User: A phenylalanine stands out on a strand at this site on the jacalin-type lectin domain-containing protein from Petromyces alliaceus.

The target sequence: MTAQTSLYFGDMIGGSTGTHHDLWDTNNNKPLTNLDLWYSEVTLQGKNYTILRGISVRWGTGPNDQKSAGHVTTYEAEPRTLRSSYSFATGEYIDWMDVYGANNGRADSLRFKASHFFAAGGSGGDKGVQLKDGKRRVLVGFRVRAGSDIDALGGVFV

The starting minibinder: VRVSDDEMEALHDEVMSFKIQAHKARGGDGPGKFRRNLNQAFELVAAMATGDAKEQQKYLKKARKKIEILQKLLAEIEKEAAR

In silico complex, binder last:
């Protein structure tokens, strides 16, 4: 194992409900090639929030080179659930990544800058900086808590 | 014509500044109308980041309109907080 295969874990941002999912290649720690996030408006206690609902990651082209958690859907099934996607180039660094969430709630959004800007989700929650040491890193996946929504989200990097 | 990464980042920062300023003025995420328009603006920026050039230009125009609405709503929040 080289020093580049050592994992850096971003803080889990969001609540403590849901079930835990390790959304990365836990055997080889391969960098992601693709990321998909689903998000939609929900009404909670009479207030409207846009939150993260589902996540899917890929690190290869085979049927076993992917993992998903939460509410993954299609436009045909749920036209009001939005999807944002990102395709990573080989060796692409993340310059910064922020997850927004509330510790008694959900993961609201993910934002990052790599070769391109990416944003998914809504405006709620407090910022959880994922790369606290200021070093650019390669994204290999996420730690996720999920049920019907994404309860919490944290990046996994090399 | 595509929206550049720099312009998308600037739009993200501008939309985020409304969230920050509302929190500074009153705490929390703001009143319902403000929150709804803020969410819609973030959704437009998100859609822009993965859209083709035609979609990007459409979402850019919509995002700019939401920013105008947010400017007015933030001014109301700040005025009420100053009482």
């Amino acid at each position: 194992m080289t020093a580049q295969t050592s994992l850096y874990f971003g803080d889990m941002i969001g609540g403590s409900t849901g079930t835990h999912h390790d959304l990365w290649d836990t055997n080889n720690n391969k960098p992601l090639t693709n990321l998909d996030l689903w998000y939609s408006e929900v009404t909670l206690q009479g207030k409207n929030y846009t939150i993260l609902r589902g996540i899917s990651v890929r690190w290869g082209t085979g049927p076993n080179d992917q993992k998903s958690a939460g509410h993954v859907t299609t436009y045909e099934a749920e036209p009001r659930t939005l999807r944002s996607s990102y395709s990573f180039a080989t060796g692409e660094y993340i310059d910064w990544m922020d997850v927004y969430g509330a510790n008694n709630g959900r993961a609201d959004s993910l934002r990052f800058k790599a070769s391109h800007f990416f944003a998914a989700g809504g405006s709620g929650g407090d910022k959880g900086v994922q790369l606290k040491d200021g070093k650019r890193r390669v994204l290999v996946g996420f730690r996720v808590r999920a049920g019907s929504d994404i309860d919490a989200l944290g990046g996994v990097f090399v | 014509v595509r929206v550049s990464d720099d312009e998308m980042e600037a739009l993200h920062d501008e939309v985020m500044s409304f969230k920050i300023q509302a929190h500074k003025a009153r705490g929390g995420d703001g009143p319902g109308k403000f929150r709804r328009n803020l969410n819609q603006a973030f959704e437009l920026v998100a859609a822009m980041a993965t859209g083709d050039a035609k979609e990007q230009q459409k979402y850019l125009k919509k995002a700019r309109k939401k920013i105008e609405i947010l400017q007015k709503l933030l001014a109301e929040i700040e005025k009420e907080a100053a009482r």

How do they meet?

Expert: All structures and binding effects here are computed, with no experiment behind them. The binder's first two helices lie across the target strands bearing Arg111 and Phe117, and against the glycine-rich loop around target Ser123. Each design modifies the template, meaning the best design so far.

User: What does H12K do?

Expert: Predicted affinity falls. Binder His12, in the first helix, rests on target Arg111 and Phe117. The lysine variant cannot be placed reliably, though a positive charge beside arginine is a plausible liability.

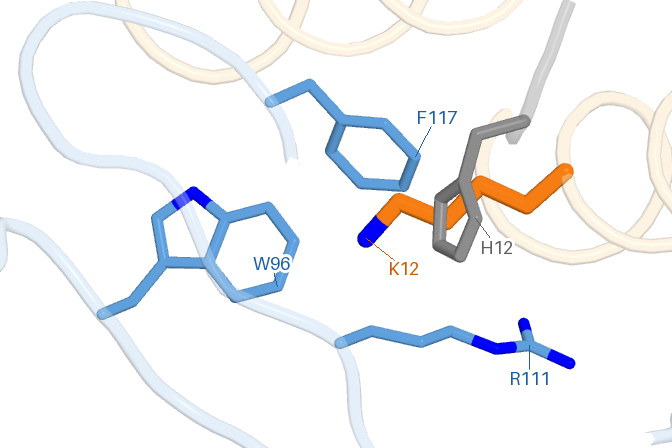
H12K, with the old side chain gray, the new one orange, and target Trp96, Arg111 and Phe117 blue. Only one of the repeated predictions is pictured each time, with dashes for its possible hydrogen bonds; the text goes by what most predictions agree on, which may be fewer bonds.

User: And F42D?

Expert: It is predicted to weaken binding. In the second helix, binder Phe42 lies against target Arg111 and Ser123. The new arrangement is uncertain, but aspartate probably cannot replace the ring's broad surface.

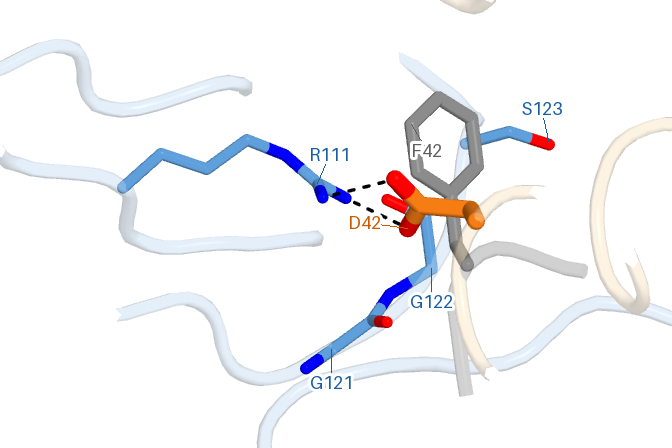
F42D beside target Arg111, Gly121, Gly122 and Ser123.

User: What about D5S with N39H?

Expert: The modelled interaction gets weaker. Binder Asp5 hydrogen-bonds to target His116, and binder Asn39 to target Ser123. Either mutation could disrupt these links, and no dependable pose shows which.

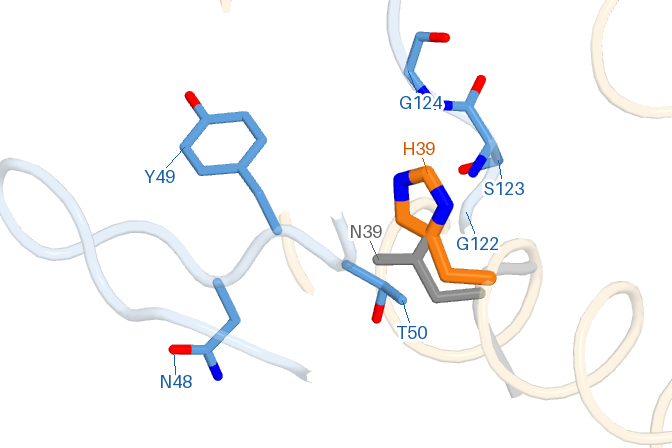
N39H laid onto the earlier pose, near target Thr50 and Ser123.

User: How does L38Y fare?

Expert: Predicted affinity drops. Binder Leu38 touches target Ser123 from the second helix. A rigid ring may fit that loop poorly, although the variant's placement is unclear.

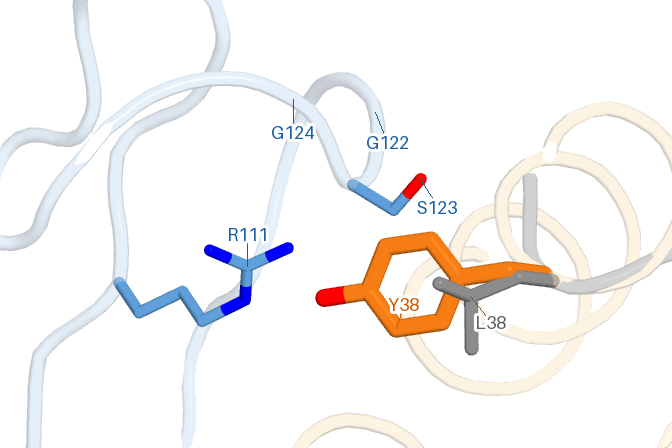
L38Y overlaid on the earlier pose, with target Arg111 and Ser123.

User: And E9I with L38R?

Expert: The modelled interaction gets much stronger, making this the template. In the first helix, binder Glu9 only grazes target Trp96 and Lys113, whereas Ile9 settles against Trp96 and Phe117, a nonpolar match for their rings. Binder Arg38 keeps leucine's contact with target Ser123 and adds a hydrogen bond. Either mutation or both may be responsible.

Elsewhere, binder Asp5 and Asp13 gain salt bridges to target Lys113 and Arg111, respectively, while hydrogen bonds from binder Asp5 and Glu43 to target His116 and Thr50 disappear.

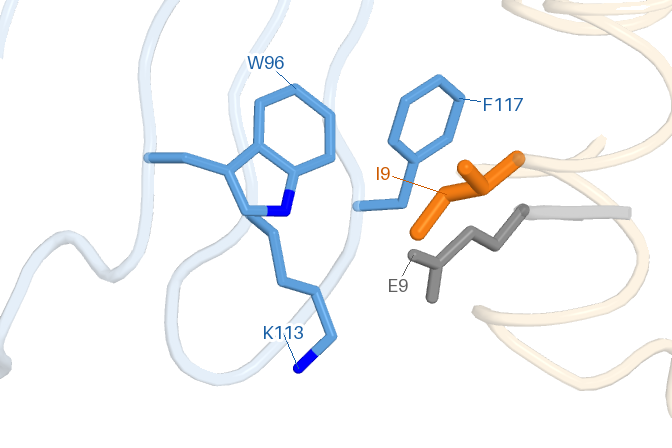
E9I beside target Trp96, Lys113 and Phe117.

User: What happens with R38L and I77L?

Expert: Predicted affinity falls sharply. Restoring leucine removes the hydrogen bond to target Ser123, and binder Met16 also loses touch with that serine. Binder position 77, in the third helix, has no lasting target contact either way, so losing Arg38 is the likelier cause.

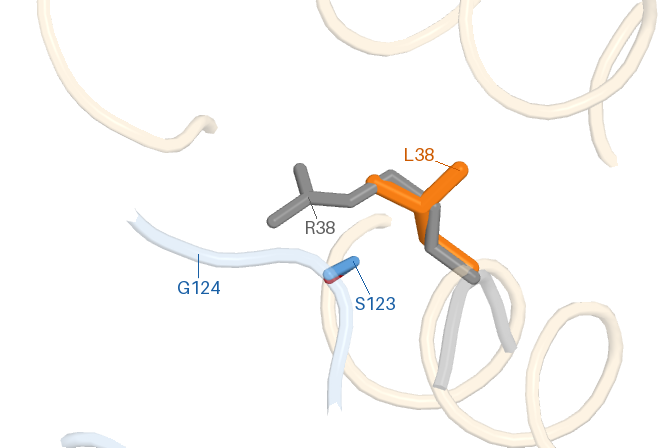
R38L beside target Ser123 and Gly124.

User: And R35T with F42T?

Expert: They are predicted to weaken binding greatly. In the template, binder Arg35 hydrogen-bonds to the backbone of target Asn48, while binder Phe42 covers target Ser109 and Ala119 through Ser123. Short threonines probably lack that reach, but no reliable structure emerges.

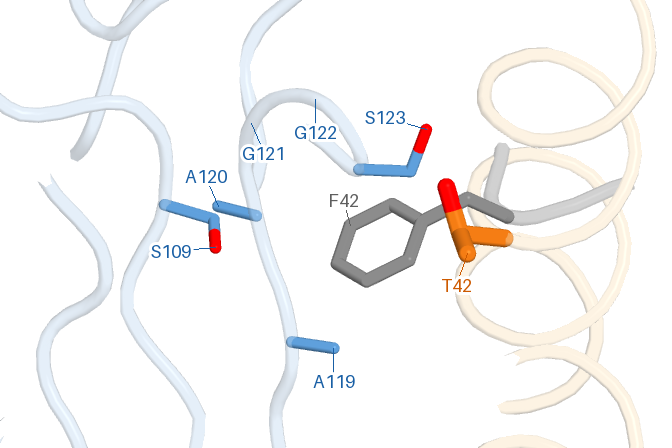
F42T laid onto the earlier pose, with target Ser109 and Ala119 through Ser123.

User: What about E43I with A63V?

Expert: The modelled interaction gets far weaker. Binder Glu43 leans on target Leu82, while Ala63, in the binder's third helix, makes no regular target contact. With the new pose unresolved, the contacts do not explain the loss.

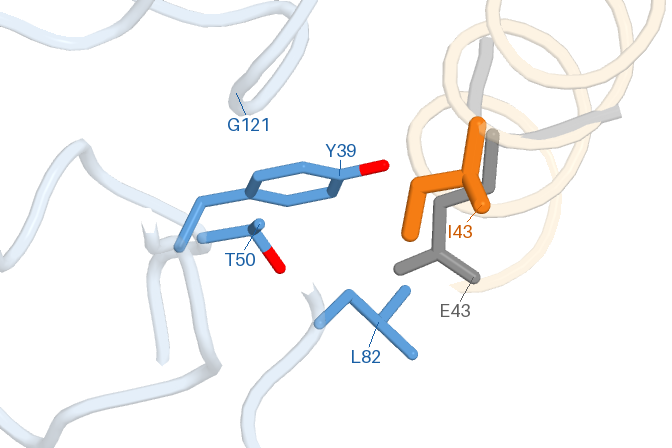
E43I overlaid on the earlier pose, near target Tyr39, Thr50 and Leu82.

User: How do I9W and R35M fare?

Expert: Predicted affinity falls steeply. Tryptophan may crowd target Trp96 and Phe117 where isoleucine fits, and methionine cannot donate arginine's hydrogen bond to target Asn48. Both are inferences, since the variant's position is uncertain.

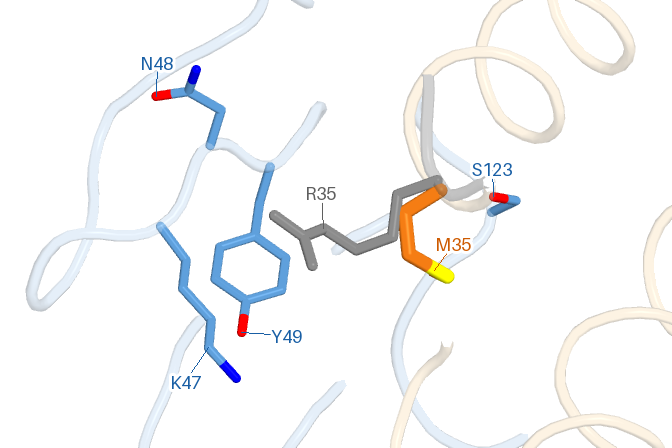
R35M laid onto the earlier pose, near target Lys47, Asn48 and Tyr49.

User: And R38H with A46F?

Expert: Binding is predicted to weaken markedly. Histidine may fall short of target Ser123, and phenylalanine may not fit where binder Ala46 meets target Ala119. There is no trustworthy pose to check either idea.

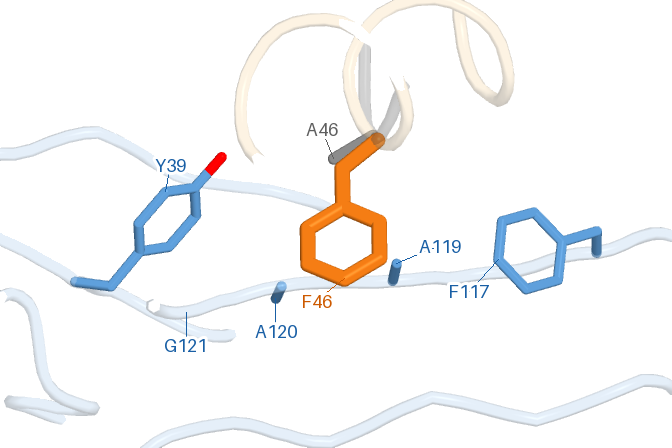
A46F overlaid on the earlier pose, near target Phe117 and Ala119.

User: What does G30L do?

Expert: Predicted affinity rises greatly, and this design becomes the template. Neither glycine nor leucine here holds a target contact, so direct packing does not explain it. Leucine favors helices more than glycine does and may steady the binder's second helix.

Elsewhere, binder Ile9 reaches target Lys113, binder His12 shifts its packing from target Arg111 to Ala119, and the backbone of binder Asn39 gains a hydrogen bond to target Ser123. Binder Arg35 also no longer sits near the like charge of target Lys47.

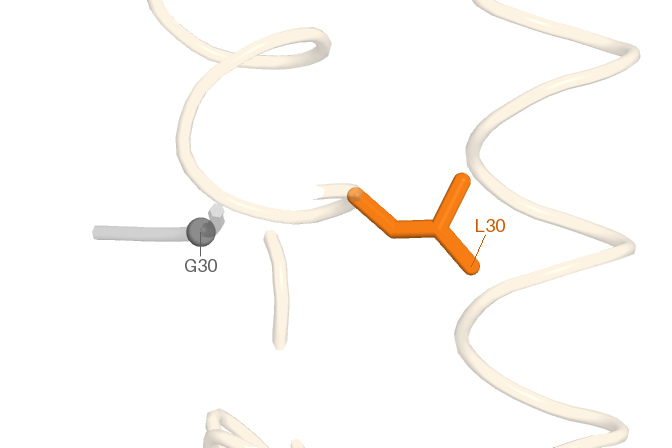
G30L, with the old binder laid onto the new pose and no target residue close enough to draw.

User: What about H12W with I20D?

Expert: The modelled interaction gets much weaker. Binder Trp12 touches target Tyr100, Arg111 and Phe117 but lacks histidine's hydrogen bond to Arg111. Binder loop position 20 makes no persistent target contact before or after.

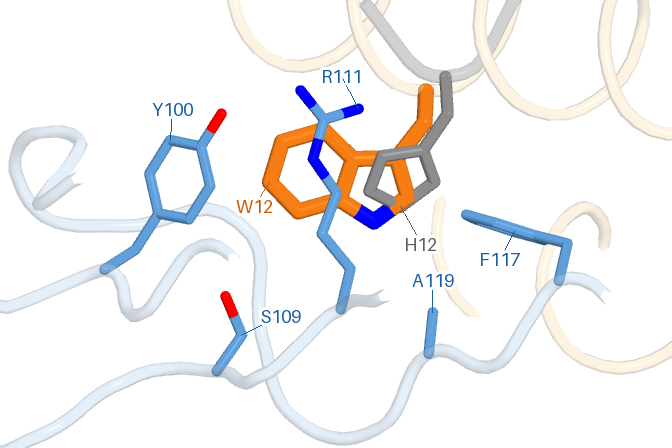
H12W beside target Tyr100, Arg111 and Phe117.

User: And H12W alone?

Expert: Predicted affinity again falls sharply, so this mutation suffices. The larger ring lies against target Ser109, Arg111, Phe117 and Ala119, still without the hydrogen bond. Binder Arg35 and Asn39 lose hydrogen bonds too, suggesting that the bulk shifts the wider interface.

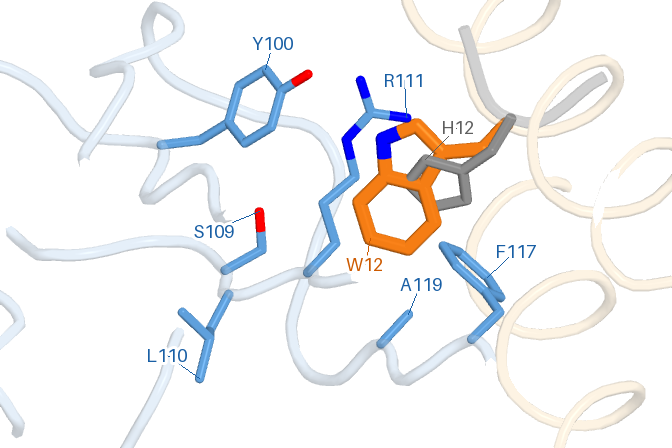
H12W among target Ser109, Arg111, Phe117 and Ala119.

User: What if H12W comes with R35I?

Expert: The pair is predicted to weaken binding greatly. Binder Trp12 hydrogen-bonds to target Tyr100 instead of Arg111. Binder Ile35 keeps contact with target Tyr49 but loses the bond to Asn48. A new salt bridge from binder Asp29 to target Lys47 apparently cannot compensate.

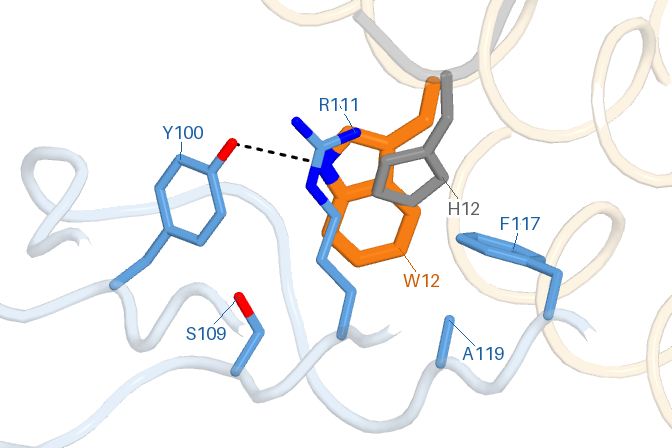
H12W near target Tyr100, Ser109, Arg111 and Ala119.

User: And H12T with M16L?

Expert: The modelled interaction gets far weaker. Binder Thr12 keeps the hydrogen bond to target Arg111 but misses Ala119, so that bond alone may not be enough. Binder Leu16 retains methionine's contacts with target Tyr100 and Ser123 and adds Arg111, while binder Arg35 lets go of target Asn48 and Tyr49. Neither mutation can be singled out.

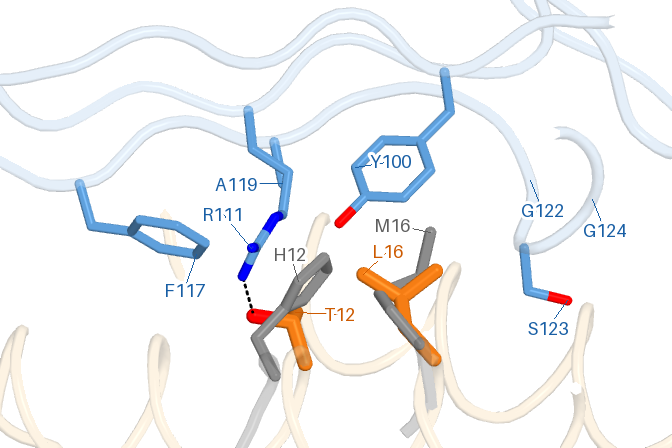
M16L and H12T beside target Tyr100, Arg111, Phe117 and Ser123.

User: What does H23R do?

Expert: Predicted affinity is essentially unchanged, and the template keeps histidine. Neither side chain at this binder loop position engages the target consistently.

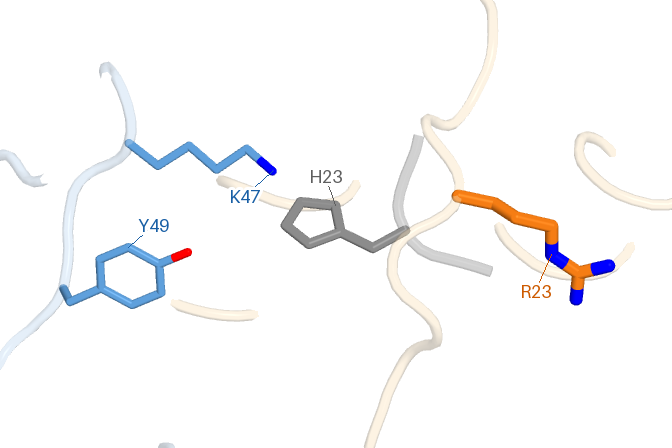
H23R near target Lys47 and Tyr49.

User: And I9L?

Expert: Predicted affinity falls steeply. Binder Ile9 nestles against target Trp96, Lys113 and Phe117, whereas the leucine variant has no well-defined placement. These side chains are the same size but branch differently, so shape appears to matter.

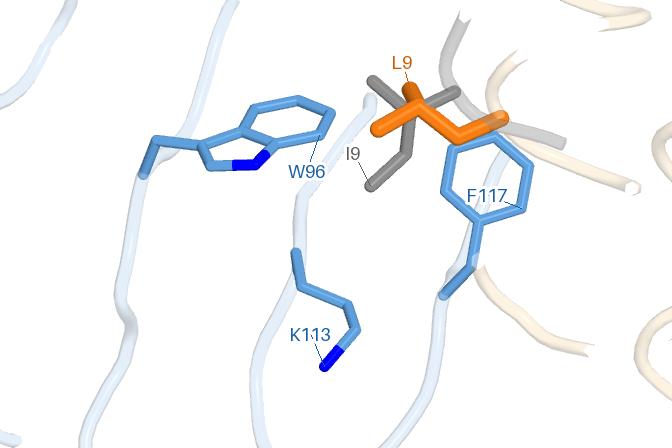
I9L beside target Trp96, Lys113 and Phe117.

User: Which design is best overall, and what does this target want?

Expert: The design carrying E9I, G30L and L38R is best, with far stronger predicted binding than the start.

Its sequence: VRVSDDEMIALHDEVMSFKIQAHKARGGDLPGKFRRNRNQAFELVAAMATGDAKEQQKYLKKARKKIEILQKLLAEIEKEAAR

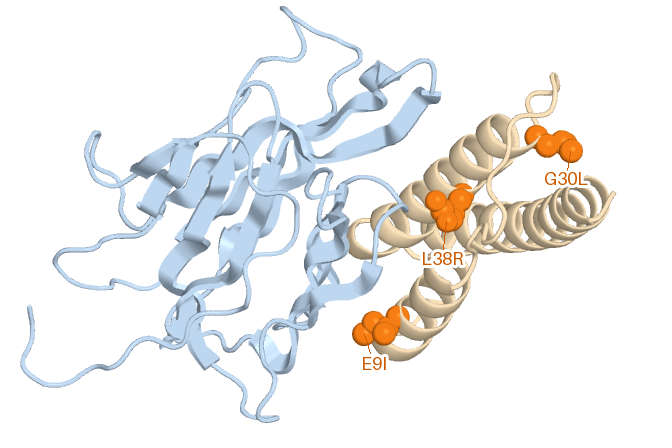
The final complex, with the target pale blue, the binder pale orange and the side chains changed from the start as orange spheres.

On the binder's first helix, the predictions favor isoleucine at position 9 against target Trp96 and Phe117, and histidine at 12, combining compact packing with a hydrogen bond to target Arg111. Acidic binder residues at 5 and 13 complement target Lys113 and Arg111.

On the second helix, they favor phenylalanine at 42 over the target's glycine-rich loop, and leucine at 30, possibly for helix support. Less firmly, since the evidence comes from paired mutations, they favor binder Arg38 and Asn39 hydrogen-bonding to target Ser123, binder Arg35 reaching the backbone of target Asn48, and a small side chain at binder position 46.

They argue against leucine at binder position 9, lysine or tryptophan at 12, tyrosine at 38, and small polar side chains at 42.